User: What surface does the binder cover on this target, a low molecular weight protein arginine phosphatase from Candidatus Epulonipiscium sp.?

Target: MMRKILFVCTGNTCRSPMAQALAQHEFEKIDNQVEFFSRGLAVFAPSPPSKNALLIMQQYELDISYHQATQIQEEDIQVADLVLTMTREHKQYLTHHYPQWEYKVFTLKEYVEQEELDILDPFGGSLQTYQECAKDLQKQIILLSQKIK

Starting binder: DDDDDYDLDDLDLTEDDRRLVRNFLRAAKRKMADVDLDDPEDVQAAFAGIAEEGKKQGLSERIIQEILGRVMFPLALRHNMSVRELFERYLKNV

Backbone model:
Amino acid sequence: MMRKILFVCTGNTCRSPMAQALAQHEFEKIDNQVEFFSRGLAVFAPSPPSKNALLIMQQYELDISYHQATQIQEEDIQVADLVLTMTREHKQYLTHHYPQWEYKVFTLKEYVEQEELDILDPFGGSLQTYQECAKDLQKQIILLSQKIK
Amino acid sequence: DDDDDYDLDDLDLTEDDRRLVRNFLRAAKRKMADVDLDDPEDVQAAFAGIAEEGKKQGLSERIIQEILGRVMFPLALRHNMSVRELFERYLKNV
């Protein structure tokens, strides 16, 4: 049974913490016991999520203030049953550096069979940009919940 | 860094502040497109220069770290290096 899913983006302060929180919420609603966590590919020090990510998640009644940006390690990939990246470039990086784990690495949108394969980076954008990112993530996560039993 | 920080995560940030960060990120990526990875001093100087200029423009340490990661990741991808290798080779002592 699938038990643990890893979301990956660059900084682990915007897209992947939001994806983690949204996914945990959606899967709890359907009584699915999947655990979600998230990591970044280029994290040099722990940091909280971006303010706009915090604010948008609050609109979903989700609190991600506990989150600290964390650099991905091979052990994270090893323990995950499925690795879902925000973009094709993230996927390319992971499959190049960890070819033994390629079979479980997909973009989120690829995994849920969408034509566009990337979740756009909201960094440097307005609250509305983060809101659009969160809506996109939520759509994909609902599809994910329907695919994974 | 409390005194001079911009923090894009503050709800009070204007479109001008957001544009500053986006323009800075674009400029930083362009600067790294010109570096010679076979010249470690050139790479170190470029990364240090990005960080120093960010501080001079009032960007917080947090925003500068986000920018550096977004500059470093495409560089690592293009050259088939891990981000850790890139950091250890060029930035460890910066």

Expert: It covers several loops and a neighboring helix. The target's loops present Thr13, Asp121 and Phe123 in one patch and Leu41, Ala42 and Phe44 in another, while the helix offers Glu89, Tyr93 and His97. The binder meets them mainly with its second, fourth and fifth helices. All structures and binding outcomes here are computed, not measured.

User: Can changing the binder's arginine 62 to phenylalanine be regarded as beneficial for engaging the target?

Expert: Yes, it is predicted to be beneficial. Arg62, in the fourth helix, hydrogen bonds to the backbone of the target's Pro48 and Pro49, whereas Phe62 rests against the target's Thr13 and Ser50. A ring covering these small residues may be worth more than hydrogen bonds that compete with water. This mutant becomes the incumbent, the design to beat.

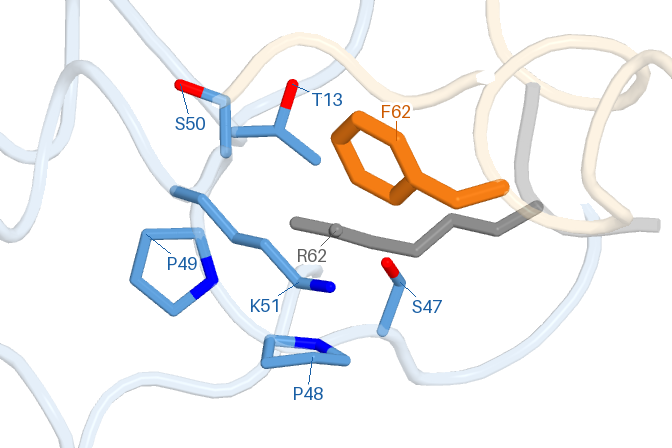
Arginine 62 to phenylalanine near the target's Thr13 and Ser47 to Lys51, with the old side chain gray, the new one orange and target residues blue. Here and below, any dashes link polar atoms that lie close in one sampled model; the text counts only contacts that most of the models share.

User: Would alanine 76 to valine with asparagine 80 to phenylalanine leave the binder binding any differently from the incumbent?

Expert: Yes, far more weakly, by prediction. The binder's Ala76 grazes the target's Tyr93, and its loop residue Asn80 lies against the target's His96. The mutant cannot be placed reliably on the target. Extra bulk may crowd this helix, but neither substitution can be singled out.

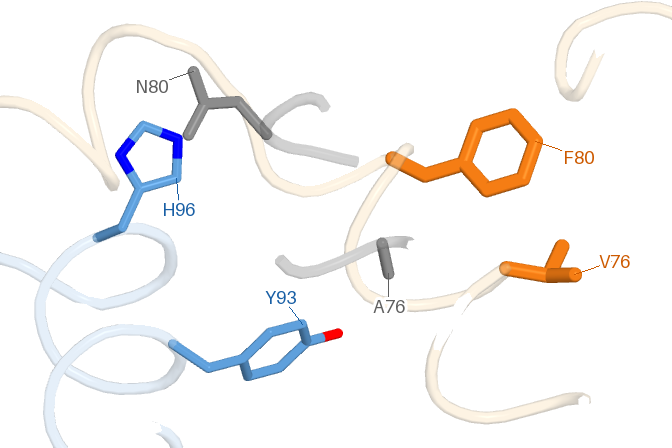
Alanine 76 to valine and asparagine 80 to phenylalanine, laid onto the incumbent's pose beside the target's Tyr93 and His96.

User: So if I introduce arginine 22 to glutamine and glutamine 65 to aspartate, does binding go down?

Expert: Yes, predicted binding drops. The binder's Arg22, in the second helix, touches the target's Gly124 and hydrogen bonds to its backbone, while the shorter Gln22 only skims that loop. Binder residue 65 brushes the target's Phe44 either way. The lost bond could matter, but so could aspartate's charge or poor fit in helices.

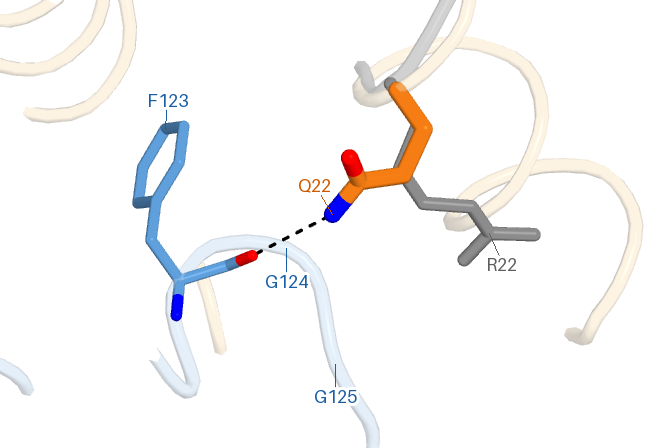
Arginine 22 to glutamine, with the target's Phe123, Gly124 and Gly125.

User: Does asparagine 80 to glycine count as beneficial?

Expert: No, it is predicted to be inconsequential. Without a side chain, binder residue 80 goes from resting on the target's His96 to faintly touching His96 and His97. The asparagine's contact apparently adds little, and the incumbent stays.

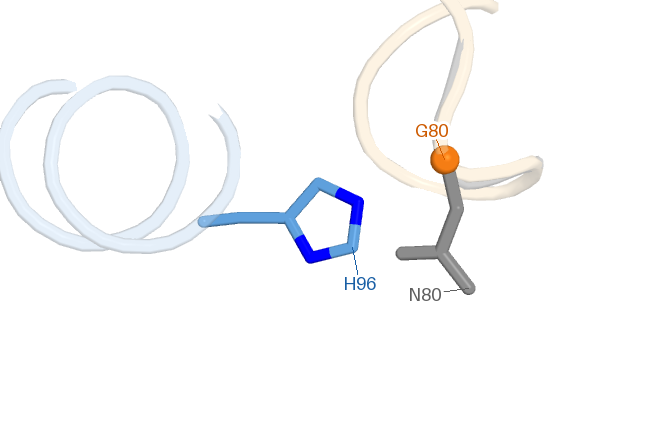
Asparagine 80 to glycine beside the target's His96.

User: Would serine 82 to proline make the binder bind any differently?

Expert: No, essentially no differently in the prediction. The binder's Ser82, in the loop before the fifth helix, is only just in reach of the target's Tyr93 and His97. Pro82 settles against His97, but the binder's Val83 loses the target's Phe44, so gain and loss may cancel.

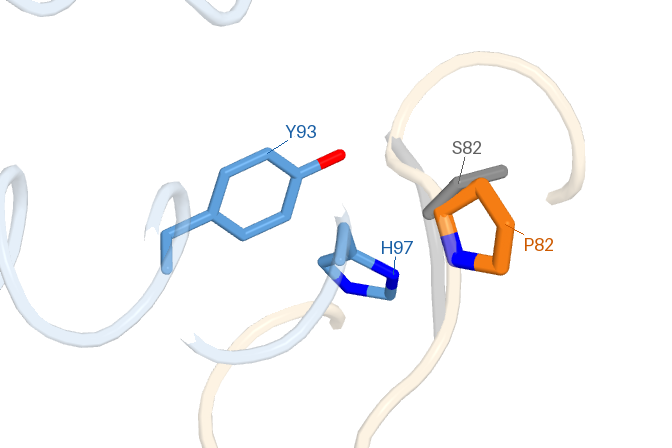
Serine 82 to proline near the target's Tyr93 and His97.

User: If I combine leucine 11 to glycine with asparagine 80 to glycine, does binding fall?

Expert: No, it is expected to hold steady. The binder's loop residue Leu11 leans on the target's Lys51 and Leu55, whereas Gly11 makes a backbone hydrogen bond to the target's Asn52. Gly80 again loosens contact with the target's His96. Both side chains seem dispensable, though the incumbent keeps them.

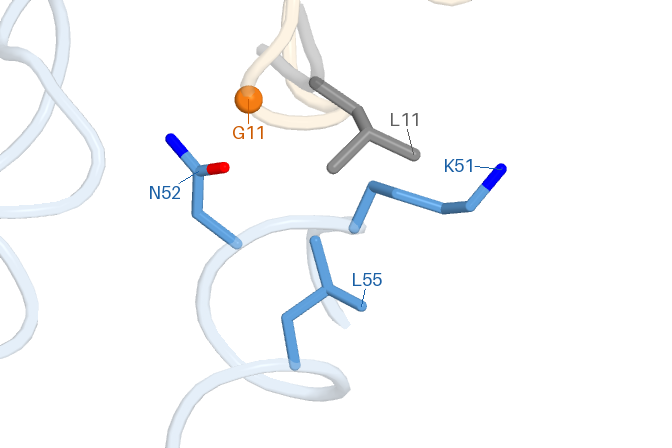
Leucine 11 to glycine, with the target's Lys51, Asn52 and Leu55.

User: Can leucine 25 to tyrosine with asparagine 80 to glutamate be considered beneficial?

Expert: No, the pair is predicted to be highly detrimental. The binder's Leu25, in the second helix, sits against the target's Phe123, but Tyr25 finds no lasting target contact. Glu80 still lies on the target's His96. The larger, more polar tyrosine may fit badly, although the new negative charge could also be responsible.

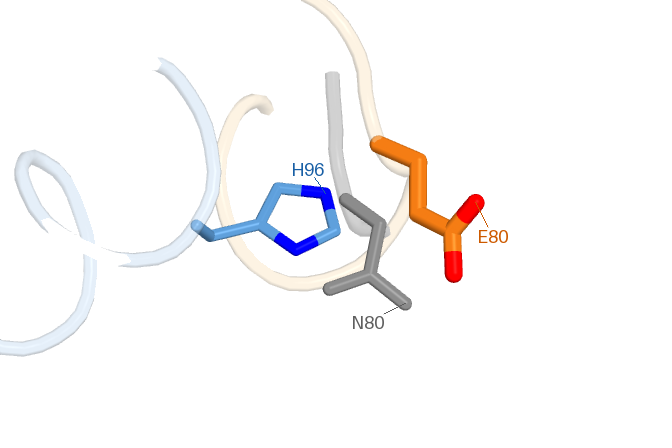
Asparagine 80 to glutamate beside the target's His96.

User: Would leucine 68 to methionine bind any differently from the incumbent?

Expert: No, modelled binding is essentially the same. Both hydrophobic side chains only graze the target's Phe44 from the binder's fourth helix, so methionine's flexibility seems to add nothing.

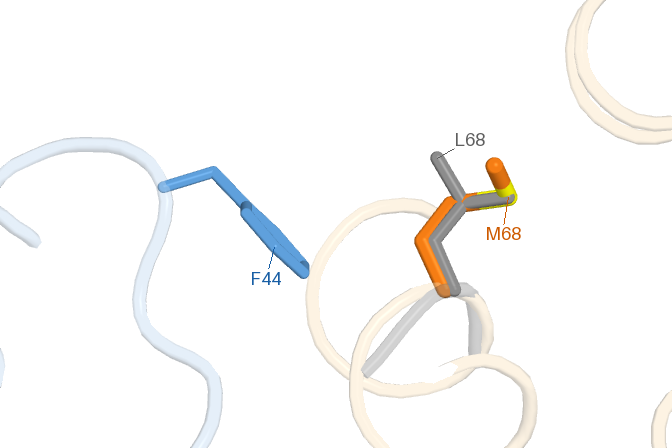
Leucine 68 to methionine near the target's Phe44.

User: So if I introduce arginine 70 to tryptophan and asparagine 80 to glutamate, does binding go down?

Expert: Yes, predicted binding drops sharply, and the mutant has no dependable placement on the target. The binder's Arg70, in the fourth helix, forms a salt bridge with the target's Asp121 and lies against Phe123, despite the like charge of the target's Arg15 nearby. Tryptophan is bulkier and cannot make that bridge. That is a plausible cause, but Glu80, replacing the asparagine on the target's His96, now appears in two poor mutants.

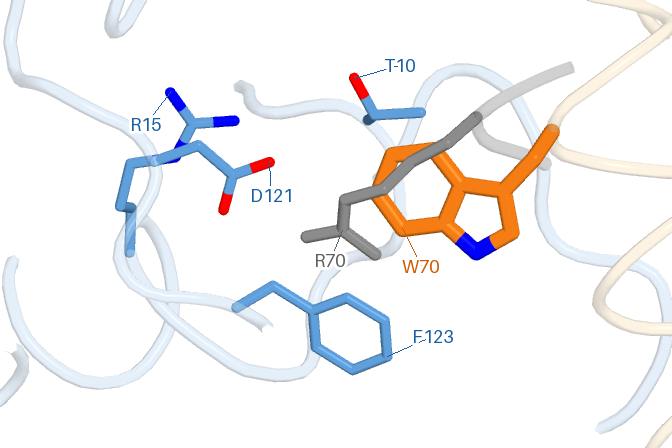
Arginine 70 to tryptophan, with the target's Thr10, Arg15, Asp121 and Phe123.

User: Is phenylalanine 62 to tyrosine with leucine 68 to glutamine beneficial?

Expert: No, it is computed to be inconsequential. The ring at binder position 62 moves from the target's Thr13 and Ser50 to Ser47 and Pro48. Gln68 skims the target's Phe44 as leucine does, and the binder's Phe47 gains contact with Phe44. Either ring seems acceptable here, and the incumbent retains Phe62.

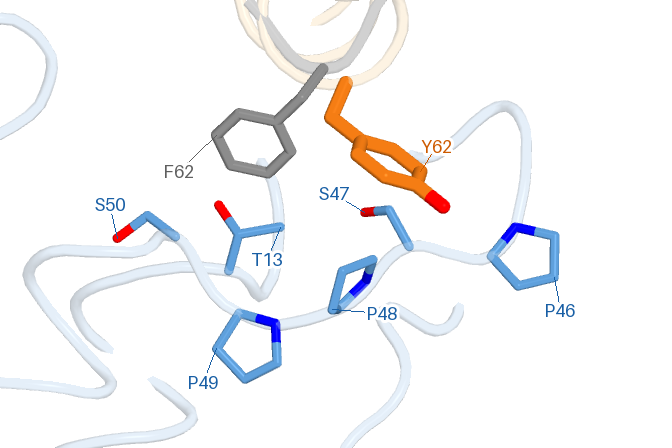
Phenylalanine 62 to tyrosine, with the target's Thr13 and Pro46 to Ser50.

User: Would glutamate 66 to methionine change how the binder binds?

Expert: Yes, it is predicted to bind far more weakly. The binder's Glu66, in the fourth helix, hydrogen bonds to the target's Thr13 and touches both Thr13 and Phe123. Met66 keeps only Phe123. Thr13 belongs to the phosphate-binding loop typical of this enzyme family, so a carboxylate probably suits it in a way that a similarly long hydrophobic chain cannot.

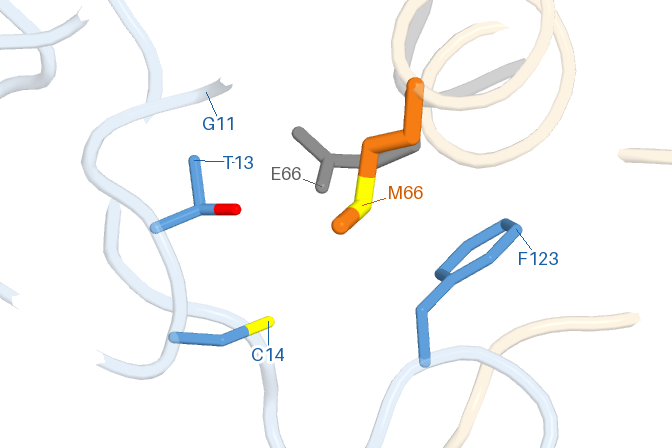
Glutamate 66 to methionine, with the target's Gly11, Thr13, Cys14 and Phe123.

User: If I introduce leucine 11 to glycine and phenylalanine 87 to leucine, does binding go down?

Expert: No, predicted binding goes up. In the binder's fifth helix, Phe87 touches only the target's Phe44, while Leu87 nestles against Val43, Phe44 and Gln71. Gly11 gives up leucine's packing and just brushes the target's Lys51 and Asn52. The binder's Gln65, Leu68 and Tyr90 also close in on Phe44, although its Val83 loses Phe44 and its Leu25 loses the target's Phe123.

The smaller leucine may let the helices gather around Phe44. Gly11 makes no difference in its earlier pairing, which points toward Leu87 without isolating it. Both substitutions pass into the new incumbent.

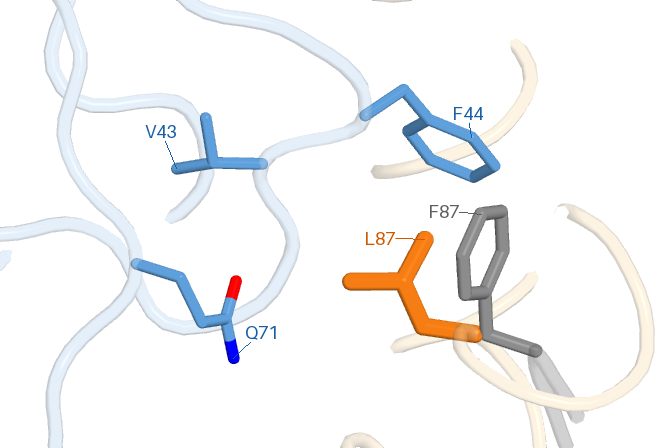
Phenylalanine 87 to leucine, with the target's Val43, Phe44 and Gln71.

User: Can asparagine 80 to glycine with leucine 87 to tyrosine be regarded as beneficial?

Expert: No, it is predicted to be detrimental. The binder's Tyr87 keeps the target's Phe44 but loses Val43 and Gln71. The binder's Gln65, Leu68 and Tyr90 come off Phe44, while its Leu25 returns to the target's Phe123. Residue 80 touches the target's His96 only lightly either way, and Gly80 alone is neutral in the earlier incumbent. The likelier cause is therefore the ring at 87, which recreates much of phenylalanine's contact pattern.

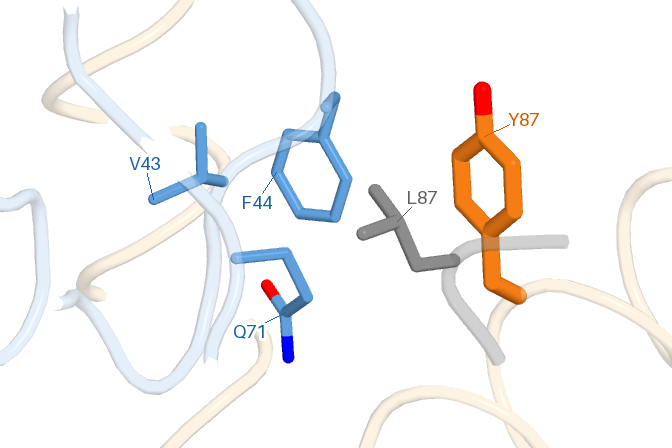
Leucine 87 to tyrosine, with the target's Val43, Phe44 and Gln71.

User: Would arginine 70 to tyrosine bind any differently from the incumbent?

Expert: Yes, more weakly, according to the prediction. The binder's Tyr70 hydrogen bonds to the target's Asp121 and lies against Thr10, Asp121 and Phe123, and the binder's Phe73 also reaches Thr10. The like-charge pairing with the target's Arg15 disappears, but so does the salt bridge. That bridge seems to outweigh the added packing, consistent with the poor tryptophan mutant.

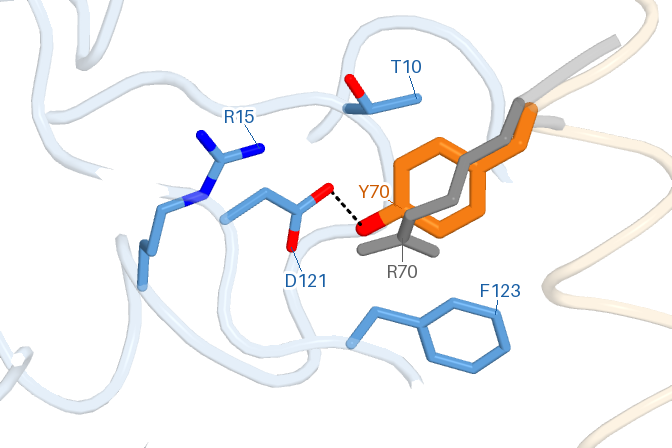
Arginine 70 to tyrosine, with the target's Thr10, Arg15, Asp121 and Phe123.

User: And if I introduce valine 83 to tyrosine, does binding drop?

Expert: Yes, it is expected to drop steeply. The binder's Val83, in the fifth helix, fits against the target's Ala42 and Tyr93. Tyr83 keeps Ala42 and the backbone hydrogen bond to Tyr93, but its ring lies toward the target's Val43 and Gln71 instead of Tyr93. The binder's Leu87 loses Val43 and Phe44, and its Tyr90 loses Phe44. The ring appears to take space that Leu87 needs, and the binder's Leu25 regaining the target's Phe123 does not compensate.

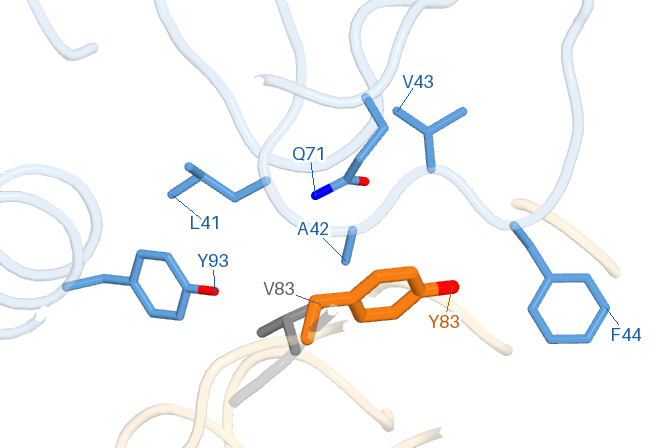
Valine 83 to tyrosine, with the target's Leu41 to Phe44, Gln71 and Tyr93.

User: Is arginine 18 to glutamine beneficial?

Expert: No, it is predicted to be inconsequential. The binder's Arg18, in the second helix, lies along the target's Gly124, Gly125 and Ser126, and Gln18 keeps the latter two. The binder's Leu13 picks up Gly124, while its Arg22 loses the hydrogen bond there. Neither Arg18's charge nor that bond seems essential, and the incumbent stays.

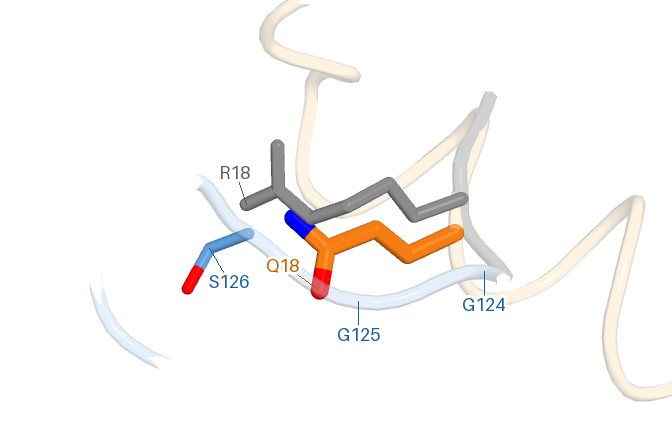
Arginine 18 to glutamine, with the target's Gly124, Gly125 and Ser126.

User: Which design comes out best overall?

Expert: The incumbent carrying leucine 11 to glycine, arginine 62 to phenylalanine and phenylalanine 87 to leucine. Its interface is modelled with confidence, and it is predicted to bind far better than the starting binder.

Final binder: DDDDDYDLDDGDLTEDDRRLVRNFLRAAKRKMADVDLDDPEDVQAAFAGIAEEGKKQGLSEFIIQEILGRVMFPLALRHNMSVRELLERYLKNV

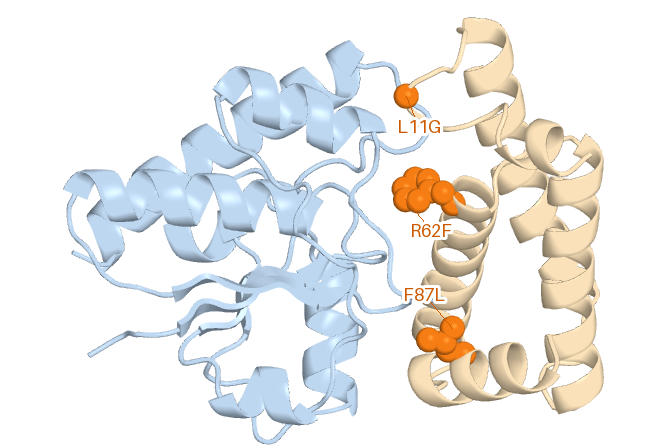
The whole final complex, with the target pale blue, the binder pale orange and the side chains that differ from the start as orange spheres.

User: What does this target want from a binder?

Expert: The predictions favor two polar anchors on the binder's fourth helix: glutamate at 66 for the target's Thr13, and arginine at 70 for the target's Asp121. They also favor an aromatic ring at binder position 62, and compact hydrophobic side chains, Val83 and Leu87, against the target's stretch from Ala42 to Phe44. The binder's Val21 and Ile67 cover the target's Phe123, its Met72 covers Phe44, and its Phe73 and Leu77 cover Tyr93, though no mutant tests these five.

Binder positions 11, 18, 68 and 82 appear tolerant, and 80 accepts glycine. The predictions argue against methionine at 66 and aromatic rings at 70, 83 or 87. They also call for caution with Val76 plus Phe80, Gln22 plus Asp65, and Tyr25 plus Glu80, which fare poorly as pairs without revealing which member is responsible.